# Fitting a minibinder to a DUF6299 protein

The surface covered here belongs to a DUF6299 family protein from Amycolatopsis. It consists of several strands and a neighbouring loop rich in leucine and proline. A 72-residue minibinder meets it with a helix, a connecting loop and a small sheet.

Target sequence: MSKRLATLATILATTGLLAAPPALADTSTITIDASGPLTVASAKVSGTYRCDRPVTPQTVFVSTSLGQNGISRTIGHGTFANCDGQPHSYTASGTFTEPPFVSGPVKATSLLMSLAATGLPLPNFLATATRDLSWQQ

Starting binder: DEIYVSFGPEHPDSEANLKRNLALLREKGLEKDAEQFEAGYLRAKKQMKAMGITKPVEMFFRLKDGKWEYIQ

A model of the two together, with the target as the first chain:
Amino acid sequence: MSKRLATLATILATTGLLAAPPALADTSTITIDASGPLTVASAKVSGTYRCDRPVTPQTVFVSTSLGQNGISRTIGHGTFANCDGQPHSYTASGTFTEPPFVSGPVKATSLLMSLAATGLPLPNFLATATRDLSWQQ
Amino acid sequence: DEIYVSFGPEHPDSEANLKRNLALLREKGLEKDAEQFEAGYLRAKKQMKAMGITKPVEMFFRLKDGKWEYIQ
């Protein structure tokens, strides 16, 4: 009694080599929203950021500044970031102690940065964005 | 017990600021903090250049009860 050769059942019909999207380590992002003109009374810049949960606990925050004609001023004292891999909104707002800008374009810059958890809390820059906005008065 | 630092790839005072802070930390016997500061400063400068961050980033740190705090 000879046994017949078993049929090679190749499961080629499940042809789904699903190409995983490339894994990008540390793919943080930040944006700056368009807005109407900013004023000295209350400068307000907003946007969206995203960062992955850090491997070790550390402080992450957004710092935003305005620049014009070689003069730069930071808005407020920073906004803590929630790094959970999901997009979040931020708002940087504040008043200036002096009127540093004239009517016309200003350049907003937002930085997403982390601080070292031990020793000196030195910065690690995760993402940056710039946008030209309008200053009035 | 405060340290002011300006991170910037092309800021004219950056080299002097680095040297002053290293000397301050070493004078206080904080050699490990000095090594961390130098390494972190150079890393931040390289990141800023690669990312196109031209505006200086100014930070103040305070040593309180054996721990460094970021003030602004």

None of these binders has been made or assayed, so every structure and outcome is computed. Each round changes the binder and compares it with the current lead, initially the starting design.

## The second helix and the loop after it

Round 1 changes aspartate 33 to glutamate, at a helix position that grazes target Leu120. Is that a help, a hindrance or neither?

Prediction: a hindrance. Glu33 still only grazes the leucine, while binder Gln36 loses its hydrogen bonds to the backbone of target Thr118 and Leu120. The longer side chain may disturb this neighbour.

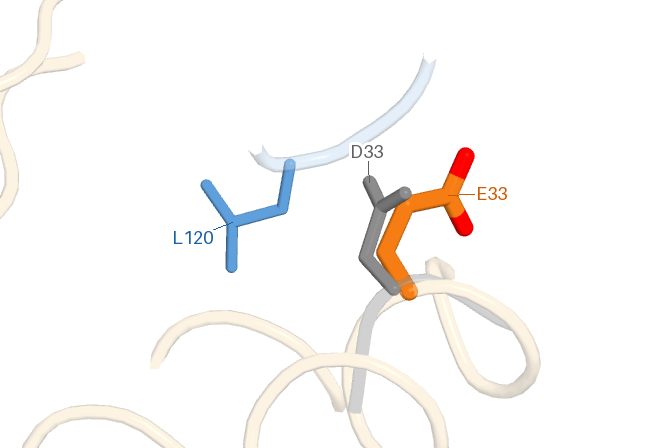
Aspartate 33 to glutamate beside target Leu120, with the old side chain gray, the new one orange and the target blue. In every panel, a dashed line is a polar contact in that particular model; the discussion ignores those that don't recur across predictions.

Round 2 changes lysine 55 to asparagine and tyrosine 70 to leucine. The loop lysine rests on target Ser65, and the strand tyrosine on target Phe61, Leu115 and Pro121. True or false: binding weakens?

Prediction: false, it improves, and this becomes the current lead. Asn55 hydrogen-bonds to target Ser65 and Thr109, while Leu70 keeps only target Phe61. A short amide plausibly suits those hydroxyls, though either change could be responsible.

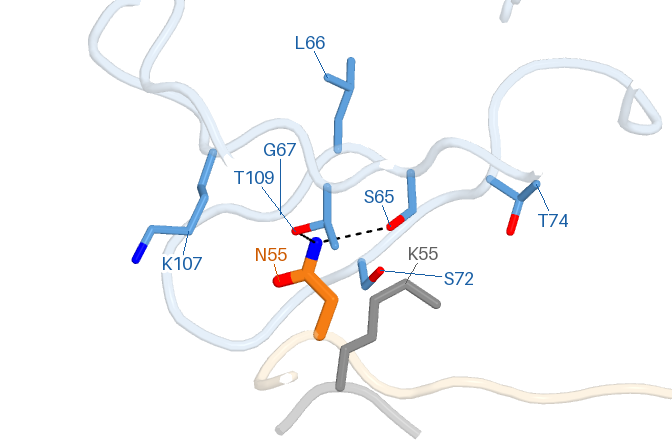
Lysine 55 to asparagine among target Ser65, Lys107 and Thr109.

Round 3 changes proline 56 to glycine, where the loop leans on target Ser72. Can we order it without losing binding?

Prediction: no, binding likely drops. The glycine backbone bonds to Ser72, but binder Gln36 and Val57 lose packing. Glycine may leave the loop too flexible.

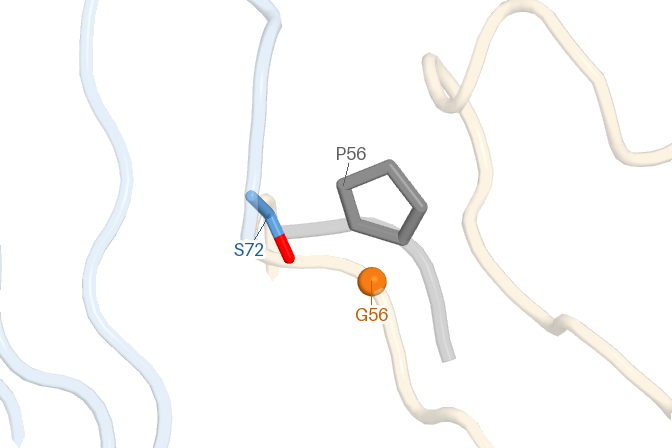
Proline 56 to glycine beside target Ser72.

Round 4 changes glycine 40 to alanine and valine 57 to phenylalanine. The helix glycine skims target Leu122, and the loop valine sits against target Phe125. Weaker or stronger?

Prediction: much weaker. Ala40 meets Leu122 and Phe57 reaches target Met113 and Pro123 instead of Phe125, while binder Gln36 loses its hold on target Gly119 and Leu120. Added bulk at either site may wedge the surfaces apart.

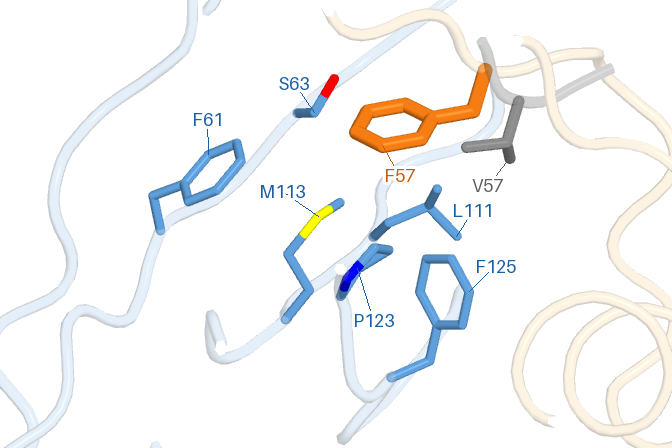
Valine 57 to phenylalanine near target Met113, Pro123 and Phe125.

## The helix face and the binder's periphery

Round 5 changes glutamate 10 to glycine, in a loop without lasting target contact. Gain, loss or neutral?

Prediction: gain, and this becomes the current lead. Gly10 makes no lasting contact either, although binder Ala44 now meets target Phe125. The contacts offer no direct explanation.

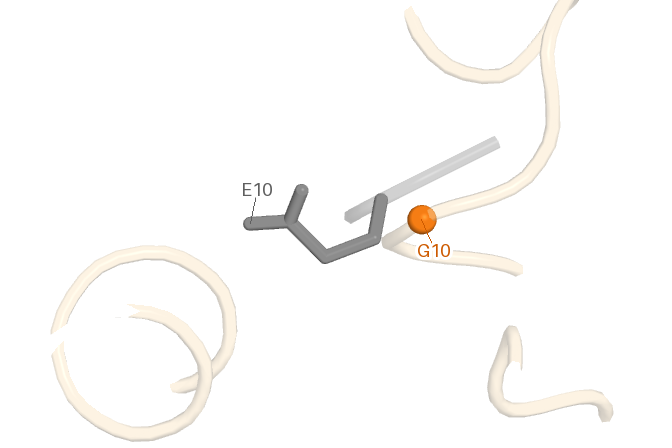
Glutamate 10 to glycine, with no target residue close enough to draw.

Round 6 changes arginine 43 to glutamine, where the helix brushes target Leu122, Pro123 and Asn124. Does it help or hinder?

Prediction: neither, really, so the lead stays. Gln43 hydrogen-bonds to Asn124, but binder Ala44 loses target Phe125. This position seems to contribute little.

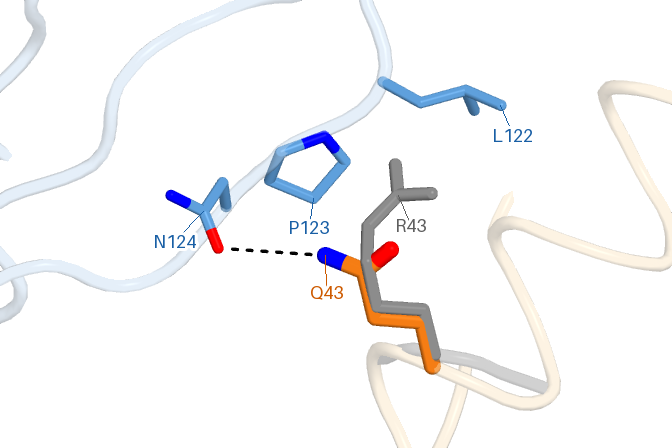
Arginine 43 to glutamine near target Leu122, Pro123 and Asn124.

Round 7 changes phenylalanine 37 to tyrosine and glutamine 47 to glutamate, both on the helix. The ring lies on target Leu120, and the glutamine bonds to target Asn124 and the Phe125 backbone. True or false: binding suffers?

Prediction: false, it holds about level, and the lead stays. Both replacements preserve those interactions, probably because their shapes are so similar to the originals.

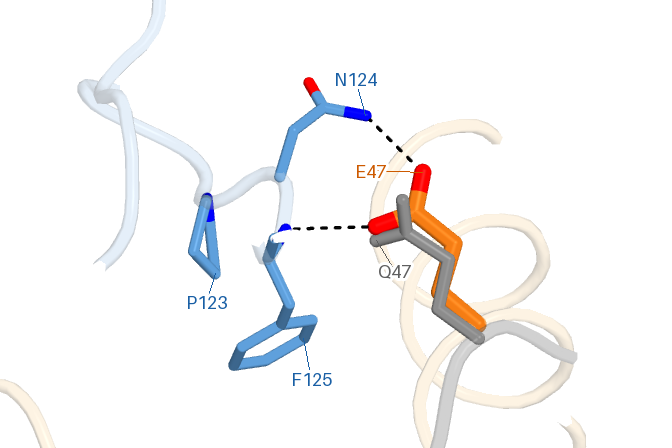
Glutamine 47 to glutamate beside target Asn124 and Phe125.

Round 8 changes glutamine 47 to asparagine and phenylalanine 61 to leucine. The glutamine makes the bonds just described, and the strand phenylalanine covers target Leu120, Pro121 and Leu122. Is the pair safe to order?

Prediction: no, binding likely falls. Asn47 loses both bonds, Leu61 keeps only Pro121, and binder Gln36 loses its backbone bonds. Shorter reach may matter at either position.

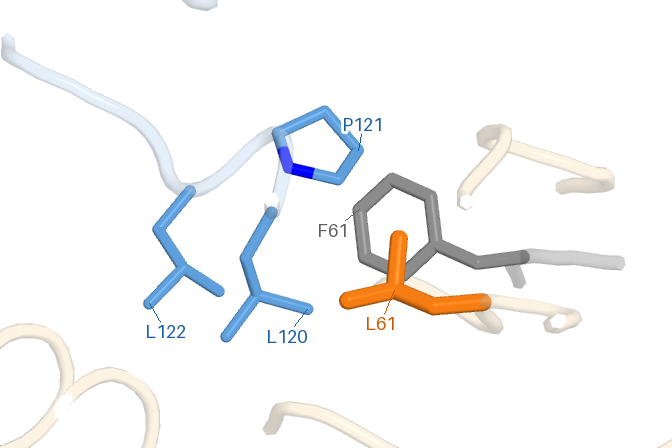
Phenylalanine 61 to leucine against target Leu120, Pro121 and Leu122.

Round 9 changes aspartate 1 to glutamate, at a terminus with no stable target contact. Weaker or stronger?

Prediction: neither, and the lead stays. Glu1 keeps the same charge and likewise stays clear of the target.

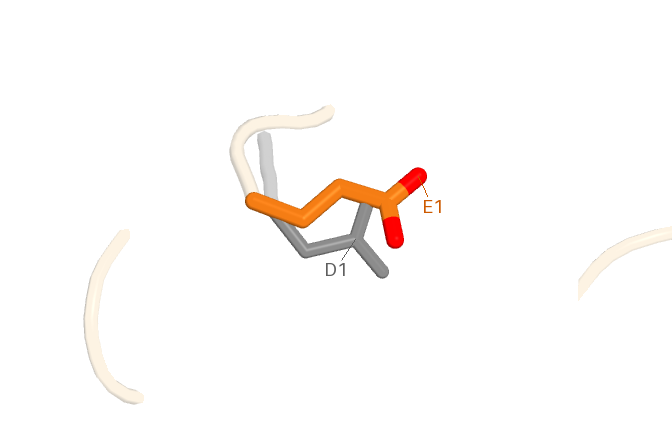
Aspartate 1 to glutamate, with no target residue within drawing range.

## The hydrophobic contacts

Round 10 changes methionine 51 to histidine and tryptophan 68 to leucine. The helix methionine spans target Phe125, Ala127 and Thr128, and the strand tryptophan covers target Gly119 and Leu120. Gain, loss or neutral?

Prediction: a large loss. The binder shifts position, His51 keeps only Thr128, Leu68 keeps only Leu120, and binder Gln36 loses its backbone bonds. Trimming contacts at both ends of the patch may unseat the binder.

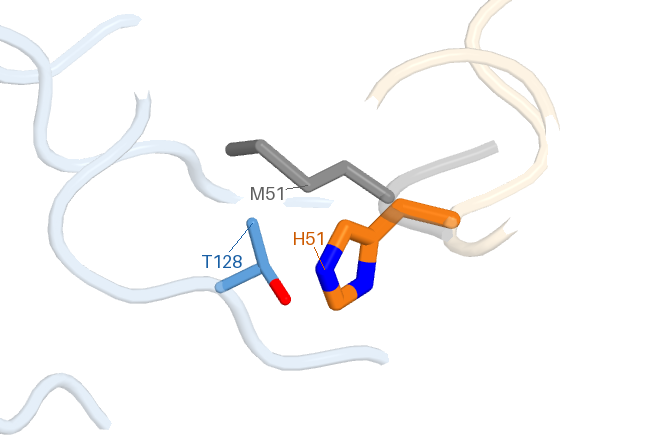
Methionine 51 to histidine near target Thr128, with the old binder laid onto the new pose.

Round 11 changes phenylalanine 37 to tyrosine, over target Leu120, and methionine 51 to leucine, over target Phe125, Ala127 and Thr128. Help, hindrance or neither?

Prediction: a hindrance. Tyr37 retains its contact, but Leu51 touches only Phe125. Since Tyr37 was tolerated in round 7, suspicion falls on the branched leucine, which fails to reach Thr128.

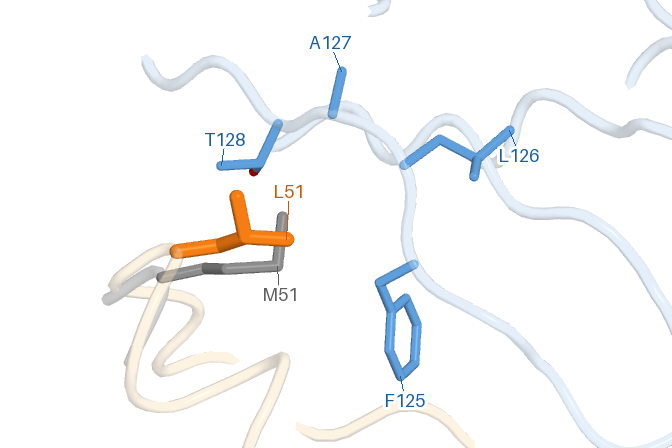
Methionine 51 to leucine near target Phe125, Ala127 and Thr128.

Round 12 changes phenylalanine 37 to methionine and arginine 43 to alanine. The ring contacts target Leu120, and the arginine skims target Leu122 through Asn124. True or false: binding declines?

Prediction: false, it is about the same, and the lead stays. Met37 still contacts Leu120, while Ala43 has no regular partner. Apparently neither the ring nor the positive charge is essential.

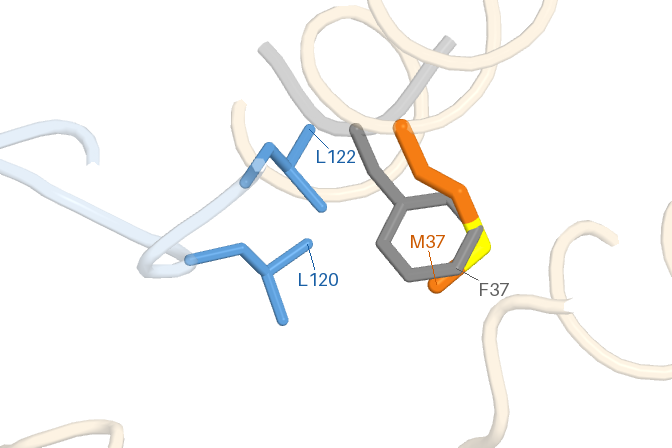
Phenylalanine 37 to methionine beside target Leu120 and Leu122.

## The polar contacts of helix and loop

Round 13 changes glutamine 47 to glutamate and proline 56 to alanine. The glutamine bonds to target Asn124 and the Phe125 backbone, and the proline rests on target Ser72. Can we order this without losing binding?

Prediction: yes, binding should improve, and this becomes the current lead. Glu47 keeps both bonds. New ones link the Ala56 backbone to Ser72, binder Asn55 to the target Ser65 backbone, and binder Glu58 to target Thr74. Alanine offers the backbone NH that proline lacks, with less flexibility than glycine. That may settle the loop, though Glu47 could also contribute.

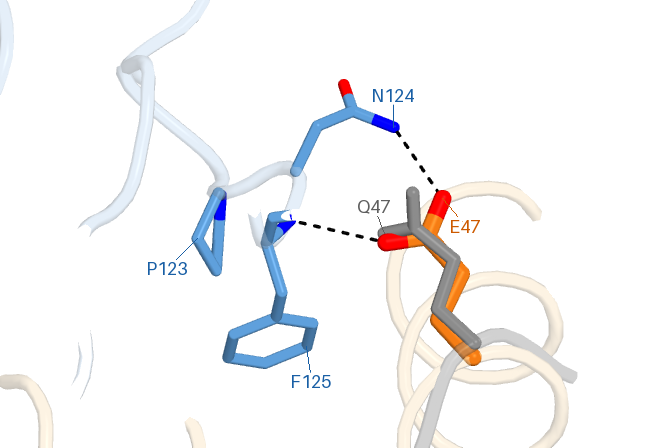
Glutamine 47 to glutamate alongside target Pro123, Asn124 and Phe125.

Round 14 changes glutamate 47 to phenylalanine and alanine 56 to threonine. The glutamate bonds to target Asn124 and Phe125, and the alanine backbone to target Ser72. Weaker or stronger?

Prediction: weaker. Thr56 adds a bond to Ser72, but Phe47 trades its hydrogen bonds for packing on target Phe125 and Thr128. Binder Met48 and Met51 lose Phe125, perhaps crowded out by the ring.

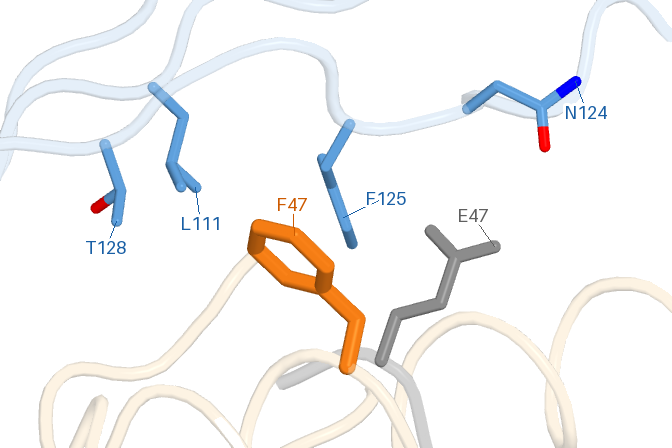
Glutamate 47 to phenylalanine near target Asn124, Phe125 and Thr128.

Round 15 changes glutamine 36 to asparagine and isoleucine 53 to leucine. The helix glutamine bonds to the backbone of target Thr118 and Leu120, and the loop isoleucine nestles against target Leu111, Phe125 and Thr128. Gain, loss or neutral?

Prediction: a large loss. Both new side chains only graze the target. Asparagine is probably too short for those bonds, and leucine branches at a different carbon, so either could be to blame.

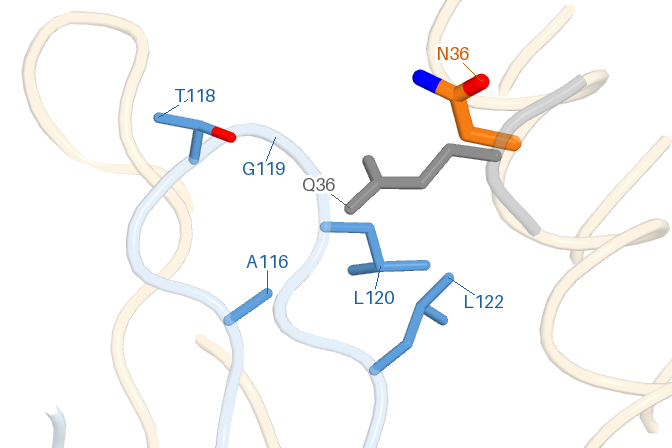
Glutamine 36 to asparagine near target Thr118, Gly119 and Leu120.

Round 16 changes glutamate 47 to aspartate and glutamate 58 to leucine. The first bonds to target Asn124 and Phe125, and the second, in the loop, to target Thr74. What is the verdict on binding?

Prediction: a hindrance. Asp47 only brushes Phe125, and Leu58 has no lasting contact. The shorter acid seems to lack reach, and leucine's side chain cannot hydrogen-bond.

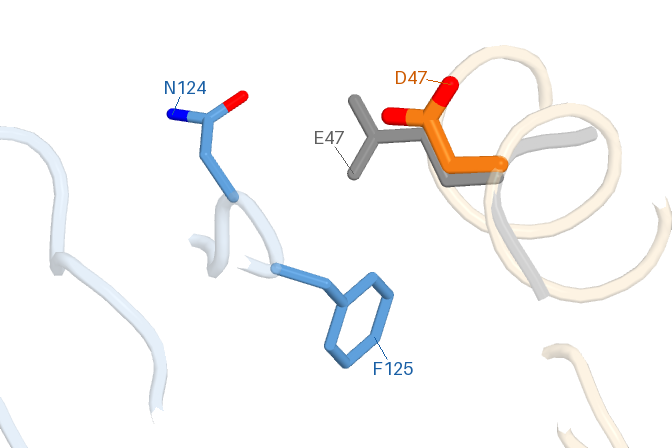
Glutamate 47 to aspartate beside target Asn124 and Phe125.

Round 17 changes glutamate 47 to aspartate and methionine 51 to glutamate. The old glutamate bonds to target Asn124 and Phe125, and the methionine covers target Phe125 through Thr128. True or false: binding weakens?

Prediction: false, it is about level, and the lead stays. Asp47 touches Phe125 without the bonds, while Glu51 bonds to Thr128 and binder Arg43 to Asn124. These may compensate, or the loss of Glu58 may have been the main problem in round 16.

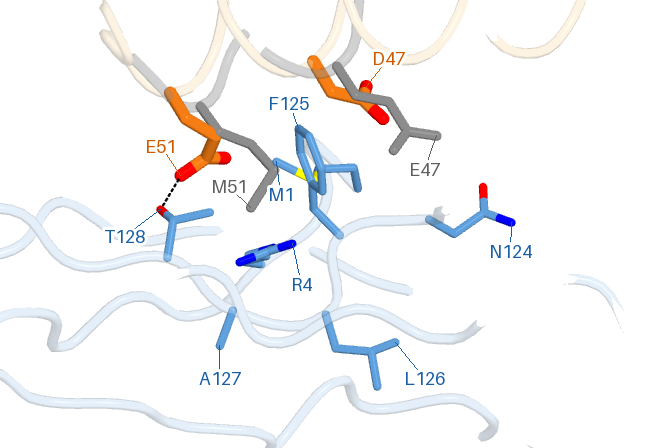
Methionine 51 to glutamate and glutamate 47 to aspartate near target Asn124, Phe125 and Thr128.

## The whole interface

The best design comes from round 13. It carries Gly10, Glu47, Asn55, Ala56 and Leu70, and is predicted to bind far better than the start, with a confidently modelled interface.

Final binder: DEIYVSFGPGHPDSEANLKRNLALLREKGLEKDAEQFEAGYLRAKKEMKAMGITNAVEMFFRLKDGKWELIQ

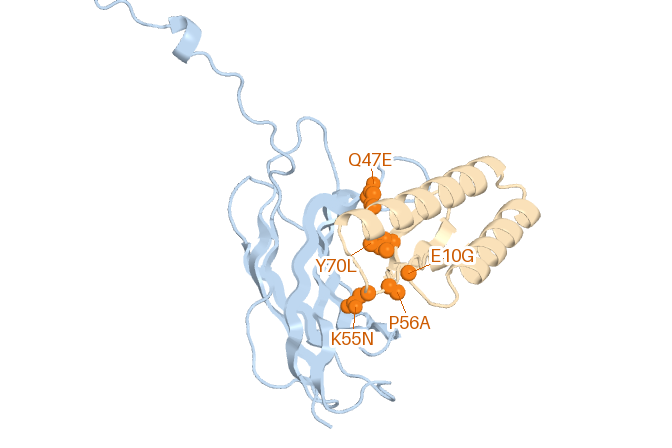
The final complex, with the target pale blue, the binder pale orange and changed side chains as orange spheres.

The predictions favor hydrophobic cover for the target's Leu120 to Phe125 stretch. Binder Phe61, Trp68 and a ring or methionine at 37 surround target Leu120, while binder Met48, Ile53 and Val57 gather around target Phe125. Binder position 51 does best when it engages Thr128 with a long, unbranched side chain, either methionine or, alongside Asp47, glutamate.

They also favor well-placed hydrogen bonds. On the binder, that means Gln36 reaching the target's loop backbone, glutamate or glutamine at 47 for target Asn124, and Asn55, Ala56 and Glu58 along the target's serines and threonines. Binder position 43 is permissive.

Avoid disturbing binder Gln36, since every variant that loses its backbone bonds is predicted to bind less well. Glutamate at 33 and glycine at 56 are also disfavored. Paired changes further caution against added bulk at 40 and 57, a ring at 47, and smaller side chains at 61 and 68.